# Tuning a nanobody against the UPF0235 protein LCM4573_19250

The surface covered by this nanobody (VHH) had three parts: the target's N-terminal tail with the strand that follows it, a second strand bearing exposed isoleucines, and one face of the C-terminal helix. The target was the UPF0235 protein LCM4573_19250 from Pseudomonadota. All structures and binding effects here were computed rather than measured, so they may be mistaken.

Target sequence: MSRPYSRQSDHVRLSIRLTPNARRDGFDEIEIGADGEAYLKARVTEVPEGGKANKALIVLLAGKLKRPKSSISILSGETARKKILRIDGDPEEIMERLEAALRG

Starting nanobody: QVKLEESGGGLVQAGGSLRLSCAASGRTFSIAIMGWFRQTPGKERELVAAILIRIDSIHYADSVKGRFTISRDNAKSTVYLQMNSLKPEDTAVYYCAAADYDPNKNYWGPGTQVTVSS

Predicted structure:
Amino acid sequence: MSRPYSRQSDHVRLSIRLTPNARRDGFDEIEIGADGEAYLKARVTEVPEGGKANKALIVLLAGKLKRPKSSISILSGETARKKILRIDGDPEEIMERLEAALRG
Amino acid sequence: QVKLEESGGGLVQAGGSLRLSCAASGRTFSIAIMGWFRQTPGKERELVAAILIRIDSIHYADSVKGRFTISRDNAKSTVYLQMNSLKPEDTAVYYCAAADYDPNKNYWGPGTQVTVSS
């Protein structure tokens, strides 16, 4: 069973399922598959081509977490809907902000 | 380390109910997610239900939605699975599972048999 985000010494790793070409930018709910894989669903209005959707995802996350865009990078899945992102900084602060955003 | 221990399994007739419990002990403060998997012989374990502890986000497999309810005891690291309207296809070994916020720290209980007879 995976977790949608995990604590590292100096960053958080976040599992995302990205939907491009959406009507609005935003987070949806956590999705957990039959195999126990967990992802945060996110939507962006940008198109997938040329890395535009990825850049929009980073902007969305930076705004939600109140962190600089430069602290957020894609570790895997650059061309896939399922991605793993790295968010540099204090893991507890990042997780608290992420959890607050998910609670609503 | 975290240790998981299931209880509440057994034999029940179709249409009946069982309540499974999973008690977590040890260093439980960093558990991010707890839940239940089940396995029948010759198949892989499949998720039944899970709860993300810090945000109380709950997920169910489609096959159990409306019949099973996961809950937790706020005072203890214990999760419950209330299984109602049981069917013979629910017969399986049920495993409690947990994942820590730290990577590569996943825990499994020994499993408890649930047998639903027609």
């Amino acid at each position: 069973m995976s977790r949608p985000y995990s604590r590292q010494s100096d960053h958080v790793r976040l599992s995302i399922r990205l939907t491009p070409n959406a009507r609005r930018d935003g987070f949806d709910e956590i999705e957990i598959g039959a195999d126990g894989e967990a992802y945060l669903k996110a939507r962006v209005t940008e198109v997938p081509e040329g890395g535009k959707a990825n850049k929009a995802l980073i902007v969305l996350l930076a705004g939600k977490l109140k962190r600089p865009k430069s602290s957020i990078s894609i570790l895997s899945g650059e061309t896939a809907r399922k991605k793993i992102l790295r968010i540099d900084g204090d893991p507890e602060e990042i997780m608290e902000r992420l959890e607050a955003a998910l609670r609503g | 380390q975290v240790k998981l221990e299931e209880s509440g399994g057994g034999l029940v007739q179709a249409g009946g109910s069982l309540r499974l419990s999973c008690a977590a002990s040890g260093r439980t403060f960093s558990i991010a997610i707890m839940g239940w998997f089940r396995q029948t012989p010759g198949k892989e374990r499949e998720l039944v239900a899970a709860i993300l502890i810090r945000i109380d986000s709950i997920h169910y497999a489609d096959s159990v939605k409306g019949r099973f309810t996961i809950s937790r005891d706020n005072a203890k690291s214990t999760v419950y699975l209330q299984m109602n309207s049981l069917k013979p296809e629910d017969t399986a070994v049920y495993y409690c599972a947990a994942a820590d916020y730290d990577p590569n720290k996943n825990y499994w209980g020994p499993g408890t048999q649930v047998t639903v007879s027609s």

Numbering runs sequentially along each chain, with no antibody scheme. At the start, the binder's CDR3 ran along the target's Arg3 to Arg7 and reached the helix, while CDR2 met the helix and the target's Ile30 and Ile32. Each mutant was built on and compared with the current lead, initially the starting nanobody.

## 1. I33M+L52F+R54S

As long as I33M+L52F+R54S was included, the binder was predicted to underperform the current lead by a wide margin. In the lead, CDR1's Ile33 touched the target's Met1. In CDR2, Leu52 lay against the target's Pro4 and Ile30, and Arg54 formed a salt bridge with its Glu99. The mutant could not be placed reliably, so no single substitution could be blamed.

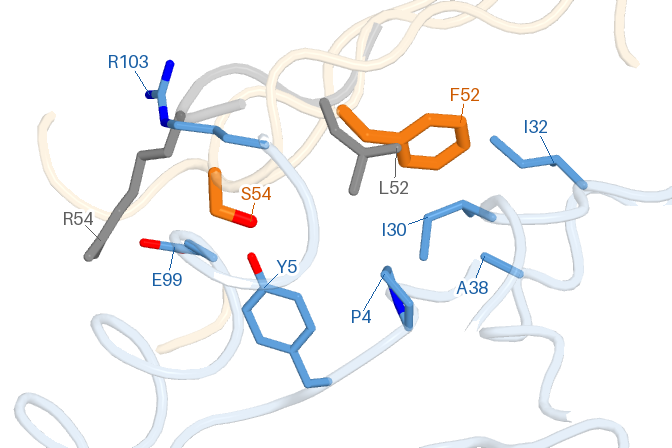
R54S and L52F, overlaid on the earlier pose near the target's Pro4, Ile30 and Glu99, with old side chains gray, new ones orange and target residues blue. These views use one predicted model apiece and draw its polar contacts as dashes; some don't hold up in repeat predictions, and the text doesn't count them.

## 2. A32L+R54S+N106D

The modelled interface after A32L+R54S+N106D was plausibly more stable. CDR1's Ala32 had made no steady contact, whereas leucine reached the target's Arg3 and Tyr5. Ser54 gave up the salt bridge but hydrogen-bonded to the target's Glu99 and Arg103. In CDR3, Asp106 turned a hydrogen bond with the target's Arg3 into a salt bridge and also bonded to the Met1 backbone.

The added packing and charge pairing may together have outweighed the losses, which included the binder's Asp102 bridge to the target's Arg7. This mutant became the current lead.

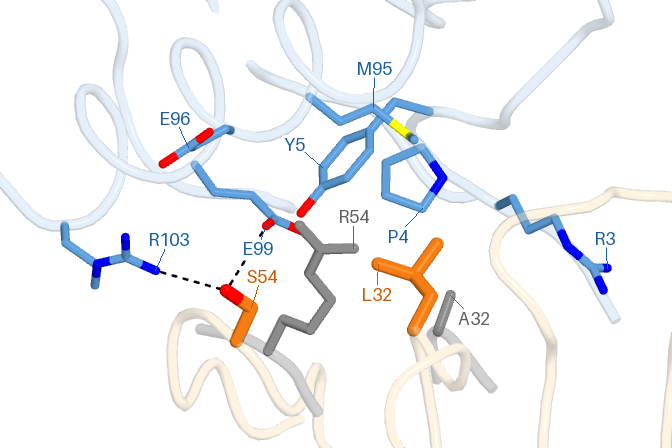
R54S and A32L with the target's Arg3, Tyr5, Glu99 and Arg103.

## 3. H59L+D100Q+D102F

Engineered into the current lead, H59L+D100Q+D102F greatly loosened predicted binding. CDR2's His59 had rested on the target's Ile30 and Ile32, while CDR3's Asp100 and Asp102 made backbone hydrogen bonds to its Arg3. No dependable pose emerged. Removing two acids beside an arginine-rich stretch may have hurt, though the histidine changed too.

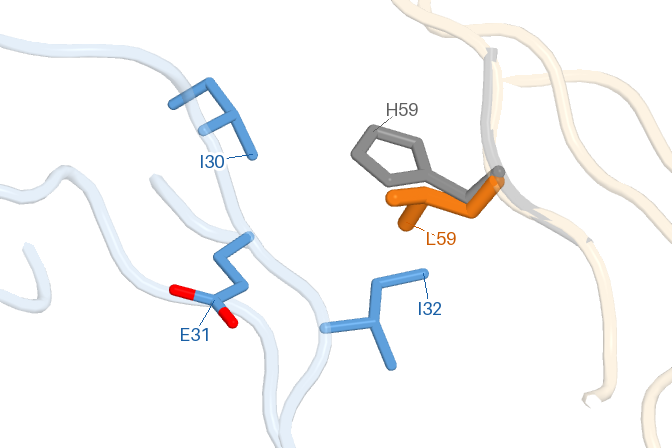
H59L, overlaid on the earlier pose beside the target's Ile30, Glu31 and Ile32.

## 4. S54H+I55L+P103V

S54H+I55L+P103V appeared strongly detrimental to predicted binding. His54 still touched the target's Glu99 but lost serine's hydrogen bonds. CDR2's Ile55 had contacted the target's Glu99, Leu102 and Arg103, and leucine kept only Leu102. In CDR3, Pro103 had sat against the target's Ser6, which valine merely grazed. The thinner hold on the helix was a plausible cause.

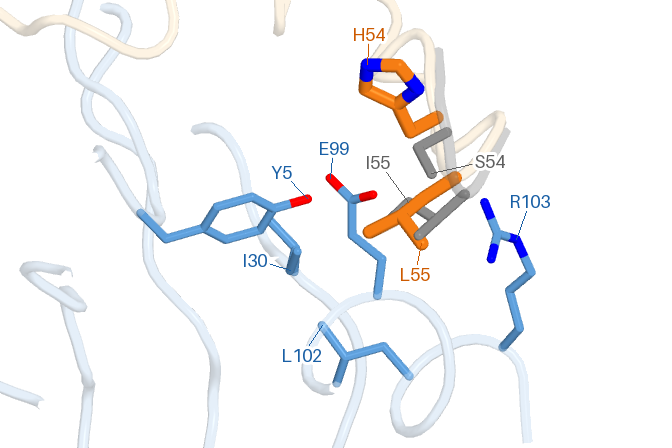
I55L and S54H near the target's Glu99, Leu102 and Arg103.

## 5. I55T+Y101H+D106T

The takeaway for I55T+Y101H+D106T was that predicted binding deteriorated sharply. The binder's Tyr101 had spanned the target's Tyr5, Met95 and Glu99. The substitutions shrank that ring, made position 55 more polar and removed the acid paired with the target's Arg3. Any of these could have mattered, and the mutant's placement was too uncertain to say.

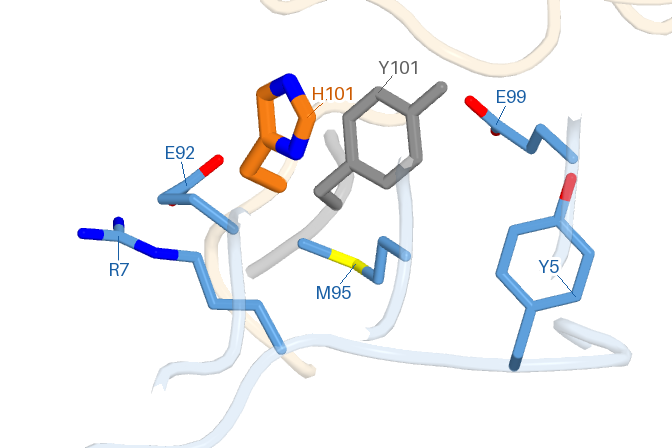
Y101H, overlaid on the earlier pose near the target's Tyr5, Arg7, Met95 and Glu99.

## 6. H59M+D100Q+K105V

With H59M+D100Q+K105V engineered into this binder, the target was expected to find it a far looser partner. Methionine replaced the ring lying on the target's Ile30 and Ile32. CDR3's Asp100 and Lys105 had both held the target's Arg3 through backbone hydrogen bonds, which can depend on loop shape. With no credible complex, the cause stayed open.

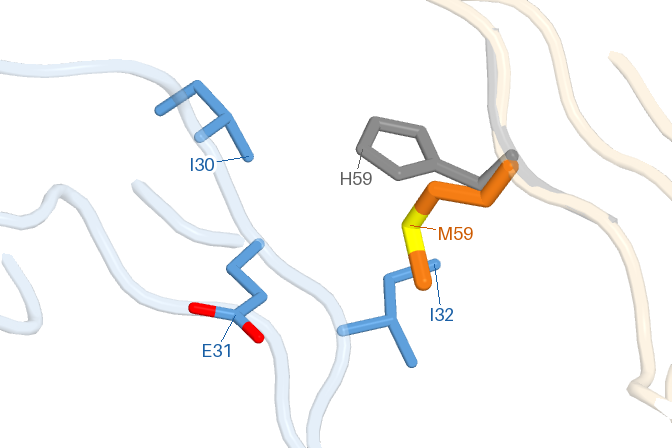
H59M, overlaid on the earlier pose beside the target's Ile30 and Ile32.

## 7. S54N+I55L+P103A

Carrying S54N+I55L+P103A, the binder was predicted to fall far behind the current lead, and it had no trustworthy pose. These positions had touched the target's helix and Ser6. As in mutant 4, the binder lost a small hydroxyl side chain, a beta-branched one and a rigid proline together, so their roles could not be separated.

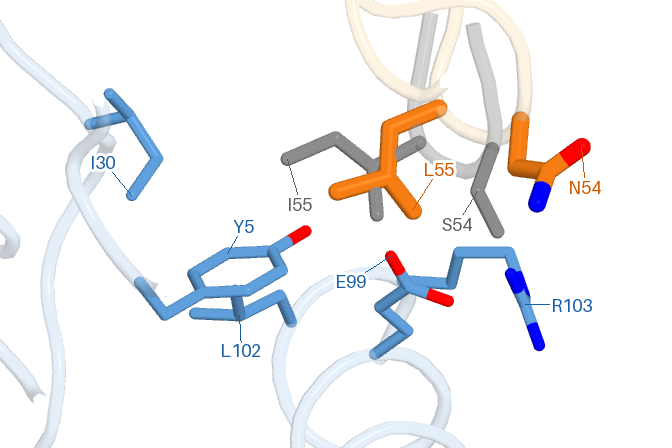
I55L and S54N, overlaid on the earlier pose near the target's Glu99, Leu102 and Arg103.

## 8. L32I+K105L+D106G

The computed interface after L32I+K105L+D106G was plausibly much less stable. All three original residues had engaged the target's Arg3. Isoleucine branches closer to the backbone than leucine, and glycine cannot form a salt bridge, so the grip on the tail may have suffered. The model offered no firm pose to check this against.

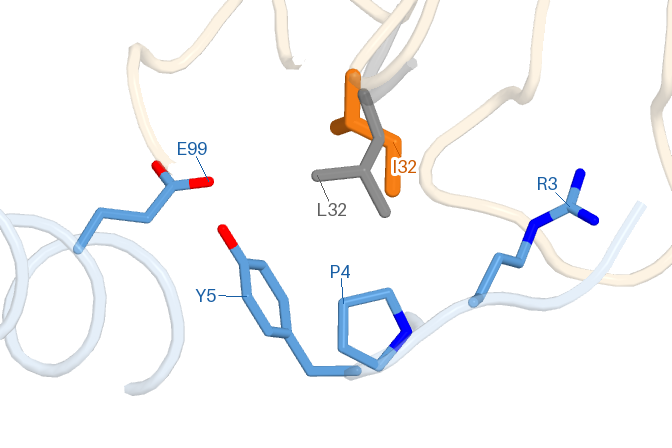
L32I, overlaid on the earlier pose beside the target's Arg3, Pro4 and Tyr5.

## 9. L52F

Introduced into the current lead, L52F tightened predicted binding. Phenylalanine kept leucine's contacts with the target's Pro4 and Ile30 and extended to Ile32, while the binder's Ile55 gained contact with the target's Ile30. The broader nonpolar ring probably covered this hydrophobic patch more fully.

This mutant became the current lead. It now held two substitutions from mutant 1, a reminder that a poor combination can contain useful parts.

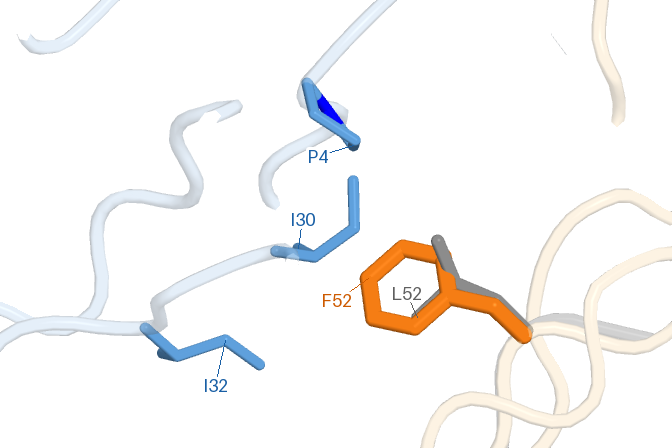
L52F with the target's Pro4, Ile30 and Ile32.

## 10. S54K+I55S+S57R

S54K+I55S+S57R appeared very harmful to predicted binding. In CDR2, Ser54 had hydrogen-bonded to the helix, Ile55 had linked the target's Ile30 and Leu102, and Ser57 had only brushed Ile30. Losing that hydrophobic link while adding two long cations near the target's Arg103 may have been costly, but no reliable pose was found.

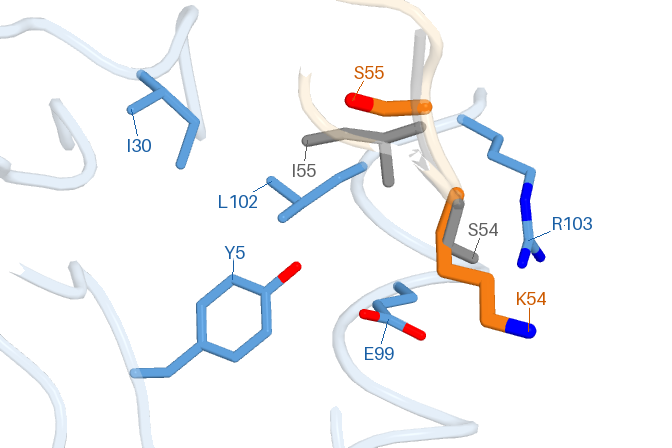
I55S and S54K, overlaid on the earlier pose near the target's Ile30, Glu99, Leu102 and Arg103.

## 11. L32S+Y101S+D106E

For L32S+Y101S+D106E, the takeaway was a steep drop in predicted binding. Serines replaced two large side chains that had both touched the target's Tyr5, and the acid facing its Arg3 grew longer. Lost packing was a reasonable guess, though the mutant's position on the target remained unresolved.

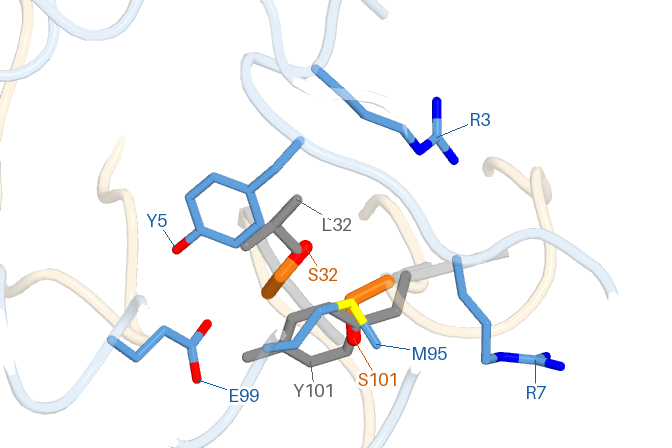
Y101S and L32S, overlaid on the earlier pose near the target's Arg3, Tyr5, Met95 and Glu99.

## 12. I33M+D56G+Y101W

Once I33M+D56G+Y101W was engineered in, the target was predicted to find the binder a tighter partner. Trp101 kept tyrosine's backbone pairing with the target's Arg7 and its hydrogen bond to Glu99. It left the target's Tyr5 and lay along Met95, Glu96 and Glu99 on the helix. Met33 retained the target's Met1 but lost Arg3.

CDR2's position 56 made no steady contact before or after, yet glycine may have let the loop resettle. The binder's Ser57 gained a hydrogen bond to the target's Ile30 backbone, and Ile55 traded the target's Glu99 and Arg103 for Glu29. All three substitutions were carried forward in the current lead.

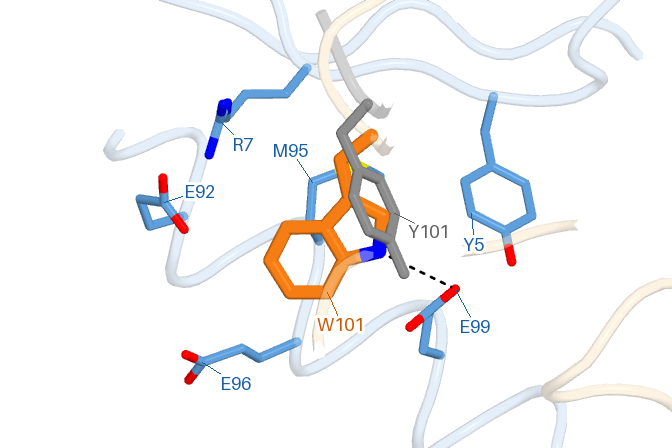
Y101W with the target's Tyr5, Arg7, Met95, Glu96 and Glu99.

## 13. F52W+S54H+P103Y

As long as F52W+S54H+P103Y was present, the binder was expected to trail the current lead badly. Trp52 reached the same target residues as phenylalanine. His54 lost serine's side-chain hydrogen bonds, and Tyr103 exchanged contact with the target's Ser6 for a backbone bond to Arg3. The binder's Ser57 also lost its bond to the target's Ile30, suggesting that extra bulk had displaced CDR2.

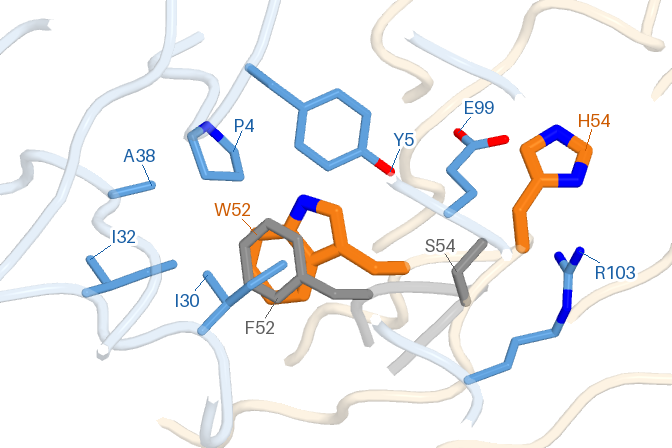
F52W and S54H near the target's Pro4, Ile30, Ile32, Glu99 and Arg103.

## 14. S54A+W101P+D102E

After S54A+W101P+D102E, the predicted interface was plausibly far less stable. The substitutions removed the hydroxyl and the indole that had both hydrogen-bonded to the target's Glu99. They also lengthened the binder's Asp102, which by now was again salt-bridged to the target's Arg7. No convincing pose remained to show which mattered most.

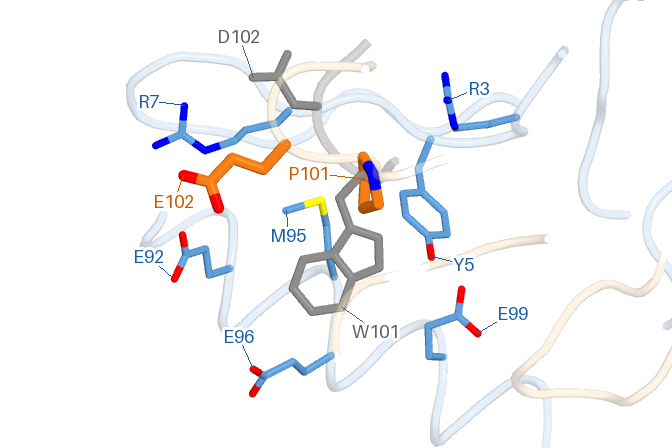
W101P and D102E near the target's Arg3, Arg7, Met95 and Glu99.

## 15. W101P

Engineered alone into the current lead, W101P loosened predicted binding. Proline preserved the backbone pairing with the target's Arg7 and touched Tyr5 and Met95, but lost Glu96 and Glu99. The binder's Ser54 also lost its bond to the target's Arg103. Backbone pairing apparently could not make up for reduced coverage of the helix.

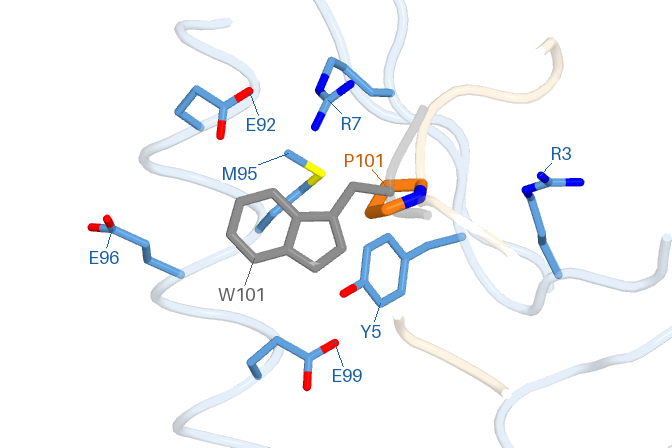
W101P with the target's Tyr5, Arg7, Met95, Glu96 and Glu99.

## 16. L32Q+F52Y+A99T

L32Q+F52Y+A99T appeared detrimental to computed binding. Gln32 and Tyr52 added hydrogen bonds to the target's backbone at Tyr5 and Ser2, respectively, and CDR3's Thr99 kept alanine's contacts with the target's Met1 and Arg3. However, Tyr52 no longer reached the target's Ile32. The binder's Trp101 and Asp106 also lost their bonds to the target's Glu99 and Met1. The new polar groups may not have repaid the cost of shedding water.

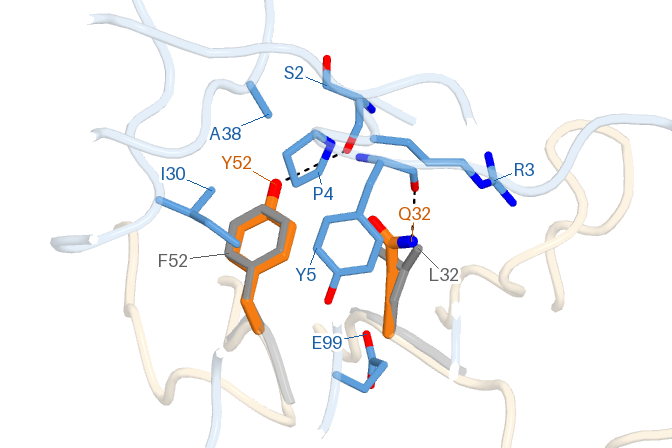
F52Y and L32Q near the target's Ser2, Pro4, Tyr5 and Ile30.

## 17. W101Y

The takeaway for W101Y was that modelled binding deteriorated. Tyrosine kept the pairing with the target's Arg7 and still touched Met95 and Glu99, but lost the Glu96 contact and the Glu99 hydrogen bond. This reversion isolated tryptophan's contribution in this background, probably a larger ring with a well-placed NH.

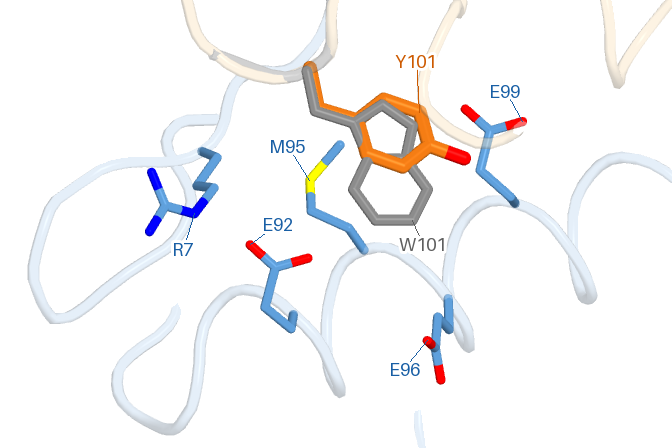
W101Y with the target's Arg7, Met95, Glu96 and Glu99.

## 18. S54A+D102N+P103R

Given S54A+D102N+P103R, the target was predicted to find the binder a much looser partner. Ala54 lacked the hydroxyl that had bonded to the helix, and neutral Asn102 lost the salt bridge to the target's Arg7. The binder's new Arg103 left the target's Ser6 and brought positive charge near its Arg13. Poorer charge matching probably contributed.

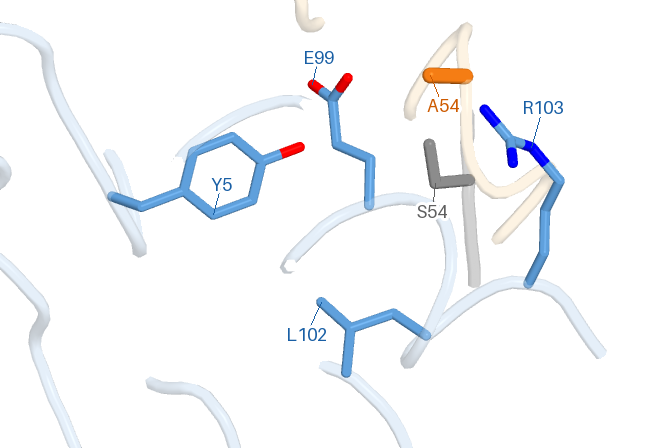
S54A near the target's Tyr5, Glu99, Leu102 and Arg103.

## 19. P103K

With P103K included, the binder was predicted to underperform the current lead. Proline had rested against the target's Ser6, whereas lysine only skimmed Arg3, Ser6, Arg7 and Gln8. Farther away, the binder's Ile55, Ser57 and Ala99 each lost a contact. Proline may have held CDR3 in a useful shape, and another cation probably suited this basic stretch poorly.

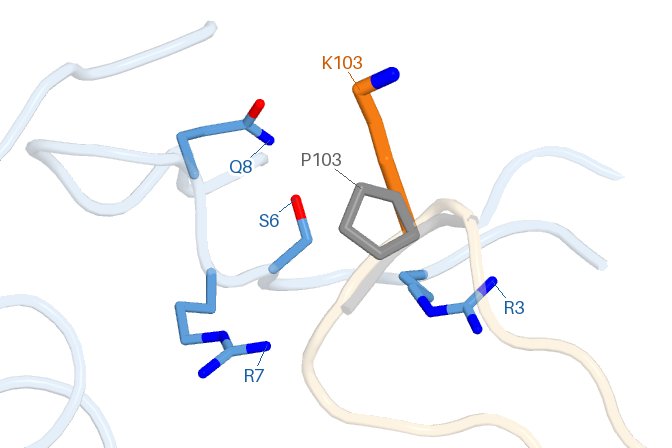
P103K with the target's Arg3, Ser6, Arg7 and Gln8.

## The resulting design

The best design overall was mutant 12, carrying A32L+I33M+L52F+R54S+D56G+Y101W+N106D relative to the start. It was predicted to bind far better than the starting nanobody, with a confidently modelled interface.

Final sequence: QVKLEESGGGLVQAGGSLRLSCAASGRTFSILMMGWFRQTPGKERELVAAIFISIGSIHYADSVKGRFTISRDNAKSTVYLQMNSLKPEDTAVYYCAAADWDPNKDYWGPGTQVTVSS

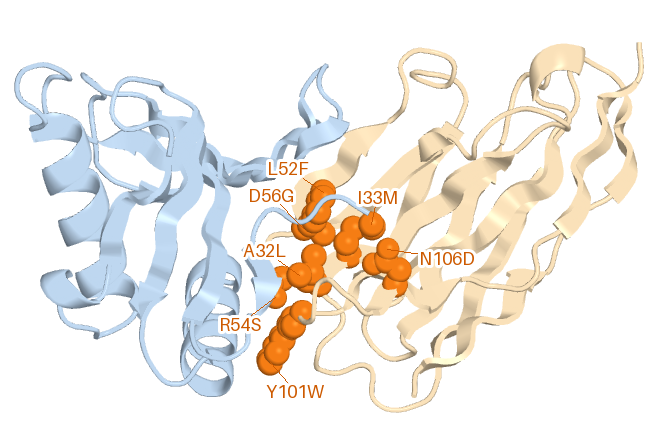
The whole final complex, with the target pale blue, the binder pale orange and side chains that differ from the start as orange spheres.

## What this target wants from a binder

Single substitutions gave the clearest guidance. The predictions favored phenylalanine over leucine at binder position 52, covering the target's Pro4, Ile30 and Ile32. They favored tryptophan over tyrosine or proline at 101, lying along the helix and hydrogen-bonding to the target's Glu99. At 103, they preferred proline to lysine beside the target's Ser6.

The remaining preferences came from combined substitutions and were less certain. Along the target's N-terminal stretch, the predictions favored a nonpolar Leu32 against Arg3 and Tyr5, with Asp102 and Asp106 pairing with Arg7 and Arg3. In CDR2, they favored a small hydrogen-bonding Ser54 at the helix, a hydrophobic Ile55 between the target's Ile30 and Leu102, and keeping His59 against its Ile32.

The predictions argued against removing CDR3's acids, adding positive charge near the target's arginines, enlarging Ser54, or making the hydrophobic contacts smaller or more polar, even where that added hydrogen bonds.